# Designing a minibinder for a DUF503 protein

A tyrosine stands on a strand of the target, a DUF503 domain-containing protein from unclassified Chloroflexota. The site spreads from there across neighbouring strands to a helix.

Target sequence: MALCYIEIKIDLPFAQNLKDKRSILTSISSRISKKYNVSIAEIDFNDVWKSAKLGMAIVAQNGRIFDSMIECITVYIETTFPEIRVSIIHKEIL

Starting minibinder, 89 residues: SEEEKEWLERLEKLIERIIEVNELYIENLEKLIENPEDIEEYDDDDDDDDEDFLEIMKEQIKQTKELLEILEELLKQVREQLEYLDENQ

A model of the two together, with the target as the first chain:
């Protein structure tokens, strides 16, 4: 059993208020969790509506898939929401 | 050994972070189930209607709770091994 934990930063330059941010994050989170079977949640946030920090957790029998899966998730978000920027700010795999 | 202890401490912290994310994930899914009007048209455009999405979220909650049980047991075992290493060094 292999474990992967990722923190990603999402920039939302078009978000106009906190409700707007939460709607966008709900869409991102539900699409990712459904498509990739990962657990995802906003882990730190606050009053800032133009950015978010999401934590993602993946458990698998084989850890060799984690790097390609993370890349696919990143591309998926940026492709699905072209005005959003995604940065990986922490990654840990055991 | 010292390498084994460092590895176990790293594993302990990683399991704790994964548990935290999974608990938040369940909480968010439960909120969406209780307030389905917050689920706008941001889903995949072809896979789900509202009824299927609700059932998918309920199944995801169930599977995540089962995973949390496994992770909590693993965390307990890791902590027991760390205690053993501290007592025998």
């Amino acid at each position: 059993m292999a474990l992967c934990y990722i923190e990603i930063k999402i920039d939302l330059p078009f978000a106009q208020n906190l409700k707007d941010k939460r709607s966008i994050l709900t869409s991102i989170s539900s699409r990712i969790s459904k498509k990739y079977n990962v657990s995802i949640a906003e882990i730190d946030f606050n009053d800032v509506w133009k950015s978010a920090k999401l934590g993602m957790a993946i458990v698998a029998q084989n850890g060799r898939i984690f790097d390609s899966m993370i890349e696919c998730i990143t591309v998926y978000i940026e492709t699905t929401f072209p005005e959003i920027r995604v940065s990986i700010i922490h990654k840990e795999i055991l | 050994s010292e390498e084994e202890k460092e590895w176990l401490e790293r594993l302990e912290k990683l399991i704790e972070r994964i548990i935290e994310v999974n608990e938040l994930y369940i909480e968010n899914l439960e909120k969406l189930i209780e307030n389905p009007e917050d689920i706008e048209e941001y889903d995949d455009d072809d896979d789900d209607d509202d009824e299927d999405f609700l059932e998918i979220m309920k199944e995801q909650i169930k599977q995540t709770k089962e995973l949390l049980e496994i992770l909590e047991e693993l965390l307990k075992q890791v902590r027991e091994q760390l205690e053993y290493l501290d007592e025998n060094q």

All structures and binding effects here come from computation, and none is measured. Each variant is compared with the working design, the best so far. Target residues are marked as such; all others are the binder's.

## The target's strands and helix

Problem. Is binding predicted to be stronger or weaker with R17→M/Y25→A/L74→A?

Solution. Weaker. In the first helix, M17 still meets target Y5, but A25 only grazes target I40 and A41, whereas the tyrosine lay against target S33, S39 and I40. A74 loses a marginal contact with target M1. The missing ring is a plausible cause, though not isolated.

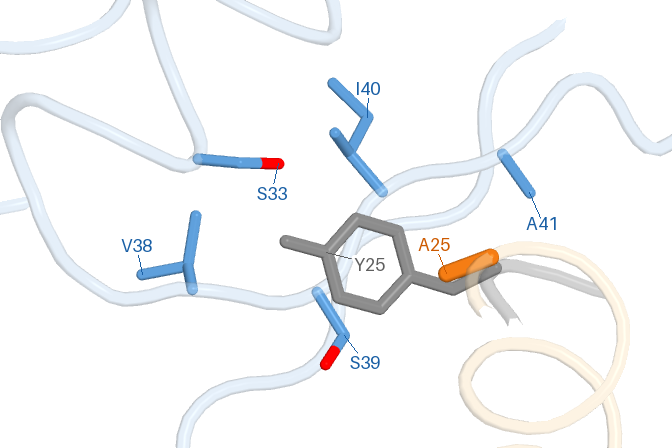
Y25→A near target S33, S39 and I40, with the old side chain gray, the new orange and target residues blue. These views use one predicted model apiece and draw its polar contacts as dashes; only those that persist from model to model count as bonds in the text.

Problem. Would I56→F tighten or loosen the modelled grip?

Solution. Tighten it. The isoleucine, in the third helix, hardly reaches target K34; phenylalanine rests against both target S33 and K34. Its broad ring probably covers the lysine's hydrocarbon stem better. This becomes the working design.

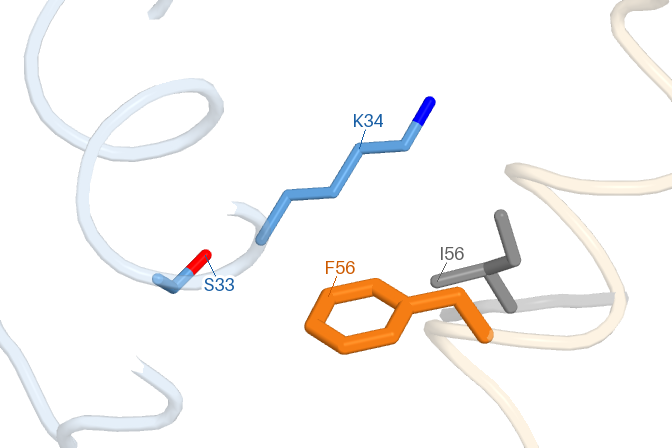
I56→F beside target S33 and K34.

Problem. Does L14→H/R17→D/D46→Q compromise predicted binding?

Solution. Yes, severely. Polar H14 loses the leucine's contact with target L3, and D17 puts a negative charge near target E7. Poorer packing and repulsion may both contribute. Loop position 46 has no lasting contact either way.

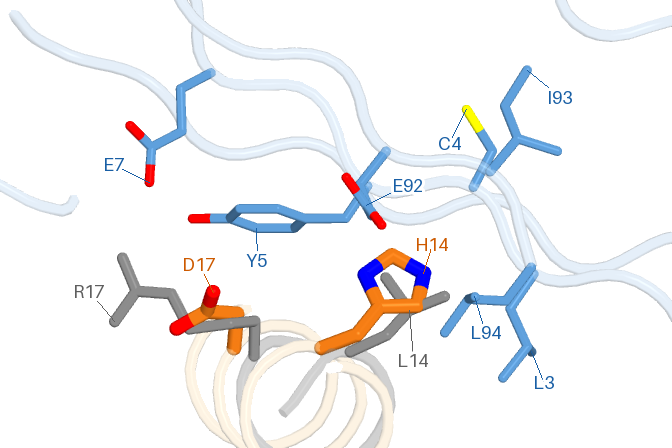
L14→H and R17→D near target L3, Y5 and E7.

Problem. Stronger or weaker: what is predicted for R17→K/L32→G/Y42→K?

Solution. Neither; about equal. K17 keeps the positive charge and the contact with target Y5. G32 leaves target T26, while K42, in the loop, gives up the tyrosine's contacts with target S27 and R31. These seem dispensable here. The working design stays, as it does after any tie.

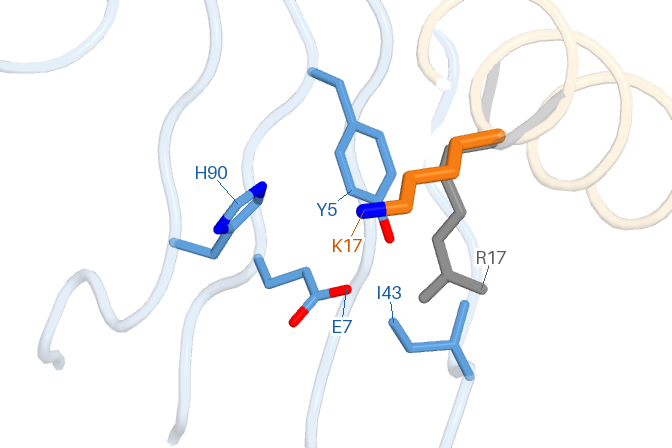
R17→K beside target Y5 and E7.

Problem. Is N22→H expected to tighten or loosen the grip?

Solution. Loosen it. Asparagine hydrogen-bonds to target S39; histidine merely leans on target S39 and A57, and Y25 loses target I40. The ring may be too bulky to make the same bond.

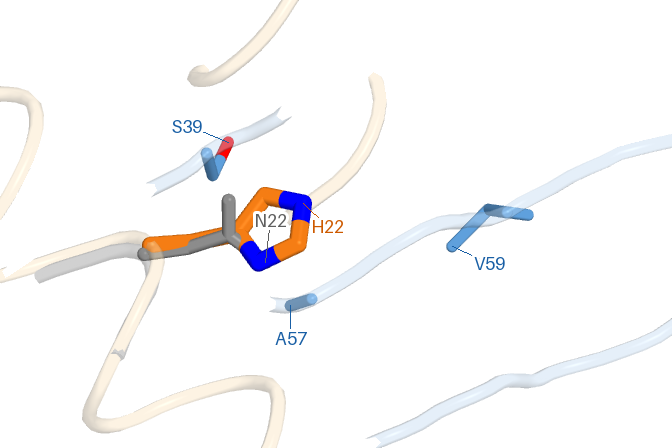
N22→H near target S39 and A57.

Problem. Does L11→I/R17→Q/F53→Y compromise modelled binding?

Solution. No, it roughly matches the working design. Each keeps its target partners: L94 for I11, Y5 for Q17, and S30 and K34 for Y53. Some packing slips elsewhere, but a positive charge at 17 appears optional.

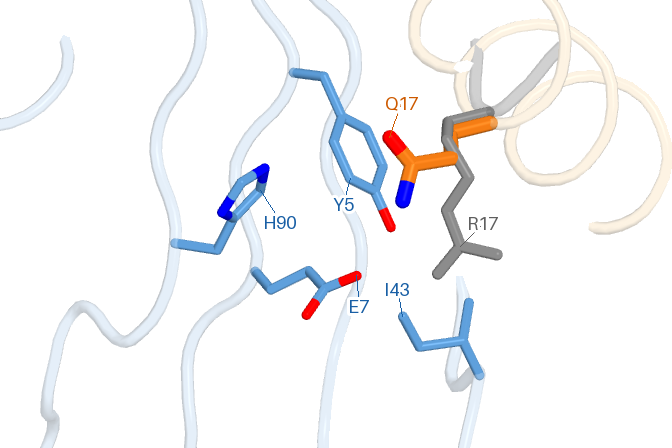
R17→Q beside target Y5 and E7.

Problem. Should L32→Q make predicted binding stronger or weaker?

Solution. Neither, to any clear degree. Leucine sits against target T26, while glutamine only brushes target T26 and S30. As the glycine suggested, this hydrophobic contact seems to add little.

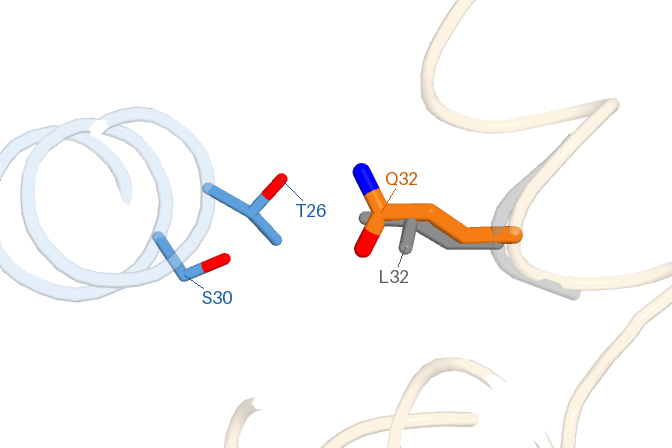
L32→Q near target T26 and S30.

## The strand surface and its borders

Problem. Would L14→I/N22→S/Y25→M tighten or loosen the computed grip?

Solution. Neither, likely. I14 keeps the leucine's partners and adds target C4. Small S22 preserves the hydrogen bond to target S39 that histidine lost. M25 retains only target S39, and V21 sheds some packing, at no evident net cost.

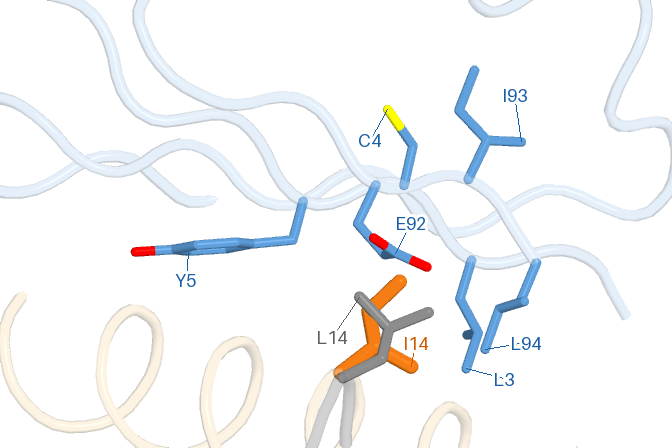
L14→I among target L3, C4, Y5 and L94.

Problem. Does L67→F compromise predicted binding?

Solution. Yes. From the third helix, phenylalanine keeps target V59 and reaches target L3, but first-helix contacts vanish: R10 with target L94, L14 with target L3, and V21 with target M56. The larger ring may nudge that helix aside.

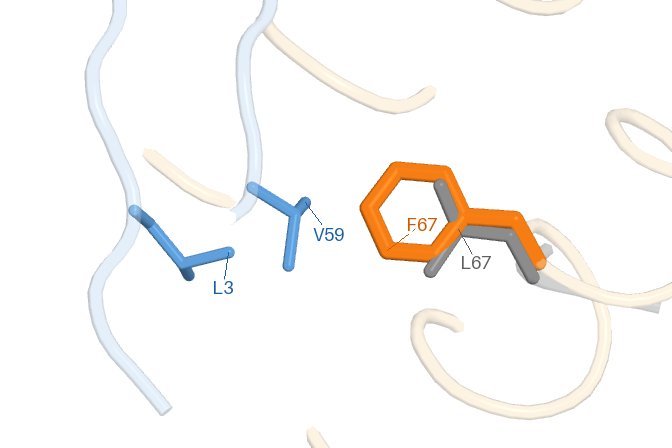
L67→F beside target L3 and V59.

Problem. Is modelled binding stronger or weaker with V21→A/Y25→K/F56→I?

Solution. Much weaker, with no reliable placement on the target. V21 normally nestles among target Y5, S39, I40, G55, M56 and A57, a space alanine would underfill. The rings at 25 and 56 also go, so blame cannot be divided.

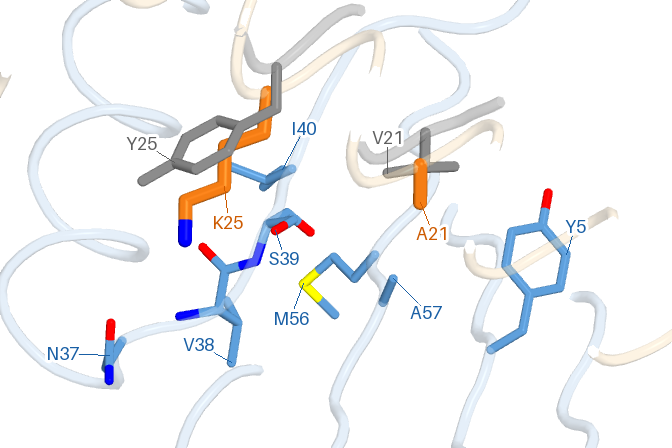
V21→A and Y25→K, laid onto the earlier design's pose, near target Y5, S39 and I40.

Problem. Would R17→Y/L32→K/Y42→K tighten or loosen the predicted grip?

Solution. Loosen it greatly; the binding position becomes uncertain. K42 has appeared in a tie, and position 32 has tolerated other changes. Suspicion therefore falls on Y17, whose rigid ring may fit poorly beside target Y5, though K32 is not cleared.

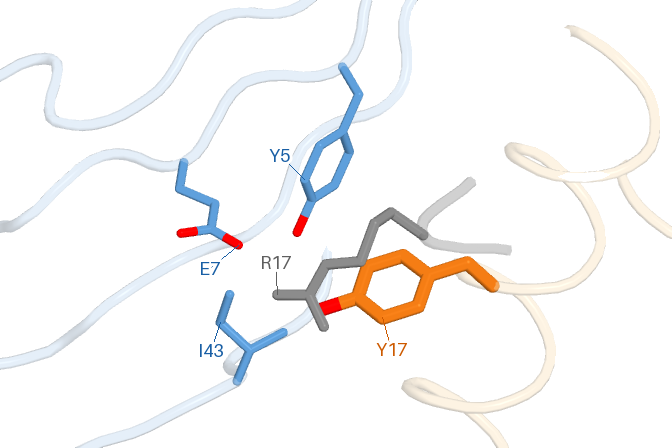
R17→Y near target Y5, E7 and I43.

Problem. Does V21→D/D45→S/D46→W compromise computed binding?

Solution. Yes, badly, and no dependable complex emerges. D21 would bury a charge in the valine's largely nonpolar seat, which is usually costly. In the loop, S45 removes a salt bridge to target R31, and W46 adds bulk where there was no stable contact.

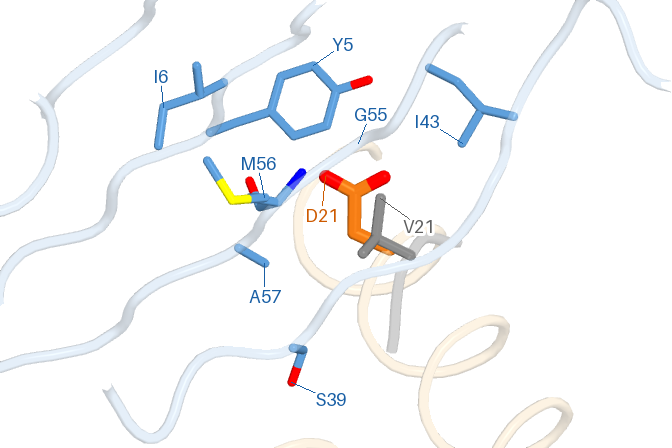
V21→D, laid onto the earlier design's pose, near target Y5, G55 and A57.

Problem. Stronger or weaker: what is expected of R17→Y/I18→F/Y25→T?

Solution. Far weaker, without a trustworthy binding arrangement. Y17 again accompanies a large drop, but F18 could also crowd target L3 and A57, which the isoleucine touches, and T25 lacks the tyrosine's reach.

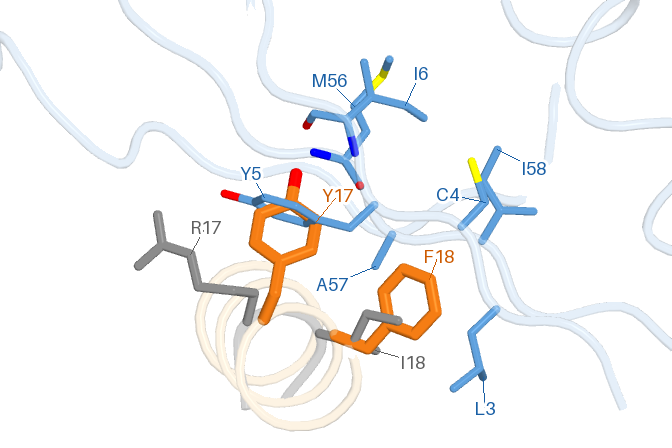
I18→F and R17→Y, laid onto the earlier design's pose, near target L3, Y5 and A57.

Problem. Would L11→K/R17→K/Q60→R tighten or loosen the modelled grip?

Solution. Tighten it. K11 and K17 keep target L94 and Y5, respectively. In the third helix, Q60 hydrogen-bonded to target N37; the longer R60 instead bonds to the backbone of target S33 and V38. Y25 gains a hydrogen bond to target S33, and I70 and L71 meet target M1 and L3, while some first-helix packing is lost. Arginine suits backbone carbonyls, but its contribution is not isolated. All three substitutions enter the working design.

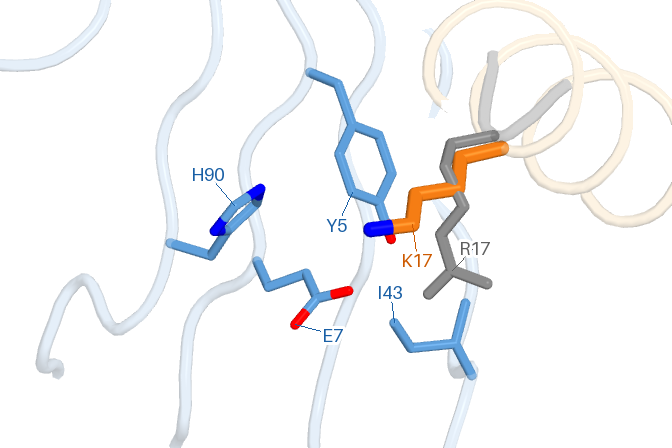
R17→K beside target Y5, E7 and I43.

Problem. Does K17→E/V21→R/L32→R compromise predicted binding?

Solution. Yes, heavily; the binder finds no convincing position. R21 would force a long, charged side chain into the valine's snug site, and E17 could repel target E7. R32 probably matters less, given that position's earlier tolerance.

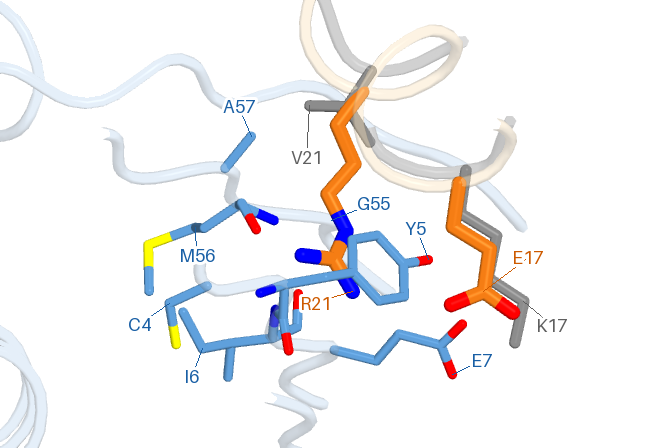
V21→R and K17→E, laid onto the earlier design's pose, near target Y5, E7 and A57.

## Around target S39, L3 and the helix

Problem. Is computed binding stronger or weaker with Y25→S/T64→S/L71→N?

Solution. Much weaker. S25 keeps target S39 but loses target I40 and the hydrogen bond to target S33. S64 drops a faint contact with target S39, and polar N71 only skims target L3, which L74 now meets. V21 also leaves target Y5. Thinner packing from both helices probably adds up.

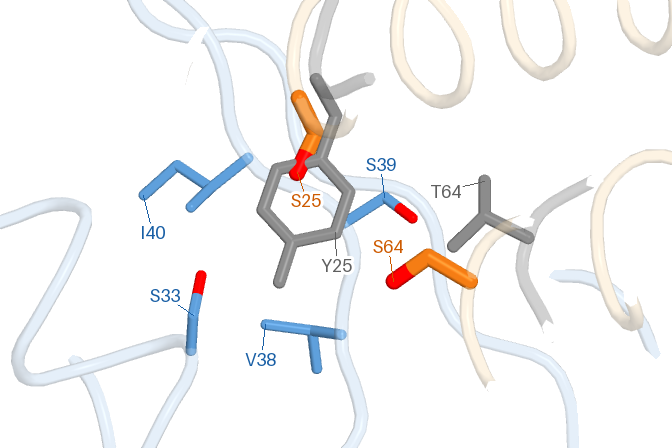
Y25→S and T64→S near target S33, S39 and I40.

Problem. Would Y25→H tighten or loosen the predicted grip?

Solution. Neither, likely. Histidine stays against target S39 and trades the hydrogen bond to target S33 for one to the backbone of target I40. A different polar ring evidently can serve.

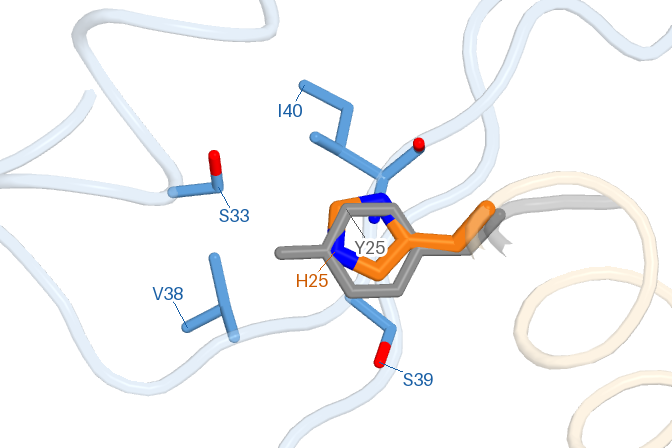
Y25→H near target S33, S39 and I40.

Problem. Does I18→V compromise modelled binding?

Solution. No, it is about level. The shorter valine keeps target A57 but loses target L3 and Y5. V21 regains target A57, which may compensate.

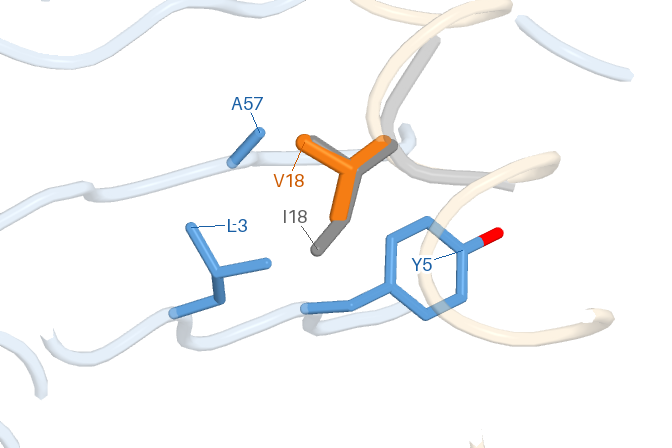
I18→V near target L3, Y5 and A57.

Problem. Is predicted binding stronger or weaker with I18→V/E41→Q/Y42→V?

Solution. Neither; much the same. V18 behaves as before, and Q41 keeps the hydrogen bond to target S23 without a charge. V42 touches target S30 in place of target S23, S27 and R31, again suggesting an adaptable loop.

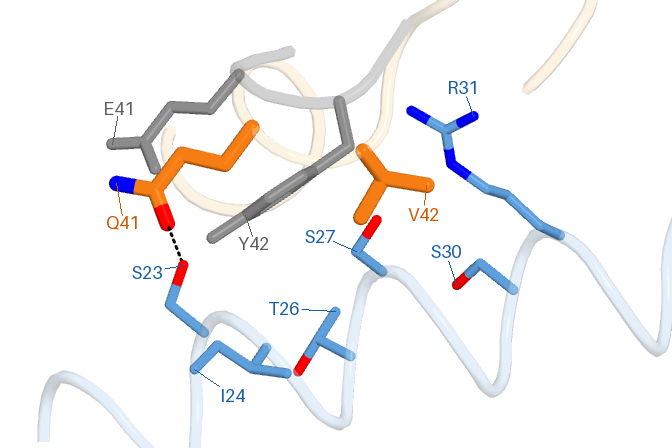
Y42→V and E41→Q near target S23, S27, S30 and R31.

## What this target wants

The best design carries L11→K/R17→K/I56→F/Q60→R. It is predicted to bind better than the start, with a confidently modelled interface.

Final sequence: SEEEKEWLERKEKLIEKIIEVNELYIENLEKLIENPEDIEEYDDDDDDDDEDFLEFMKERIKQTKELLEILEELLKQVREQLEYLDENQ

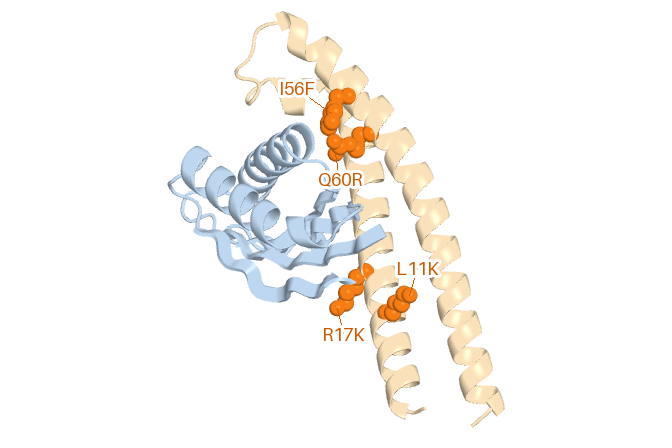
The final complex, with the target pale blue, the binder pale orange and side chains that differ from the start as orange spheres.

On the target's strands, the predictions favor compact hydrophobic side chains: valine at 21, leucine or isoleucine at 14, isoleucine or valine at 18, and leucine at 67 and probably 71. Near target S39, they favor a small hydrogen-bonding residue at 22 and a sizeable one, such as tyrosine or histidine, at 25. Beside target Y5, position 17 accepts lysine, arginine or glutamine. Against the target's helix, phenylalanine at 56 is the one isolated gain, and arginine at 60 is promising. Positions 32 and 42 are comparatively forgiving.

The predictions disfavor histidine at 22 and phenylalanine at 67. On evidence from combined substitutions only, they also argue against charge or lost bulk at 21, acids or tyrosine at 17, and small side chains at 25.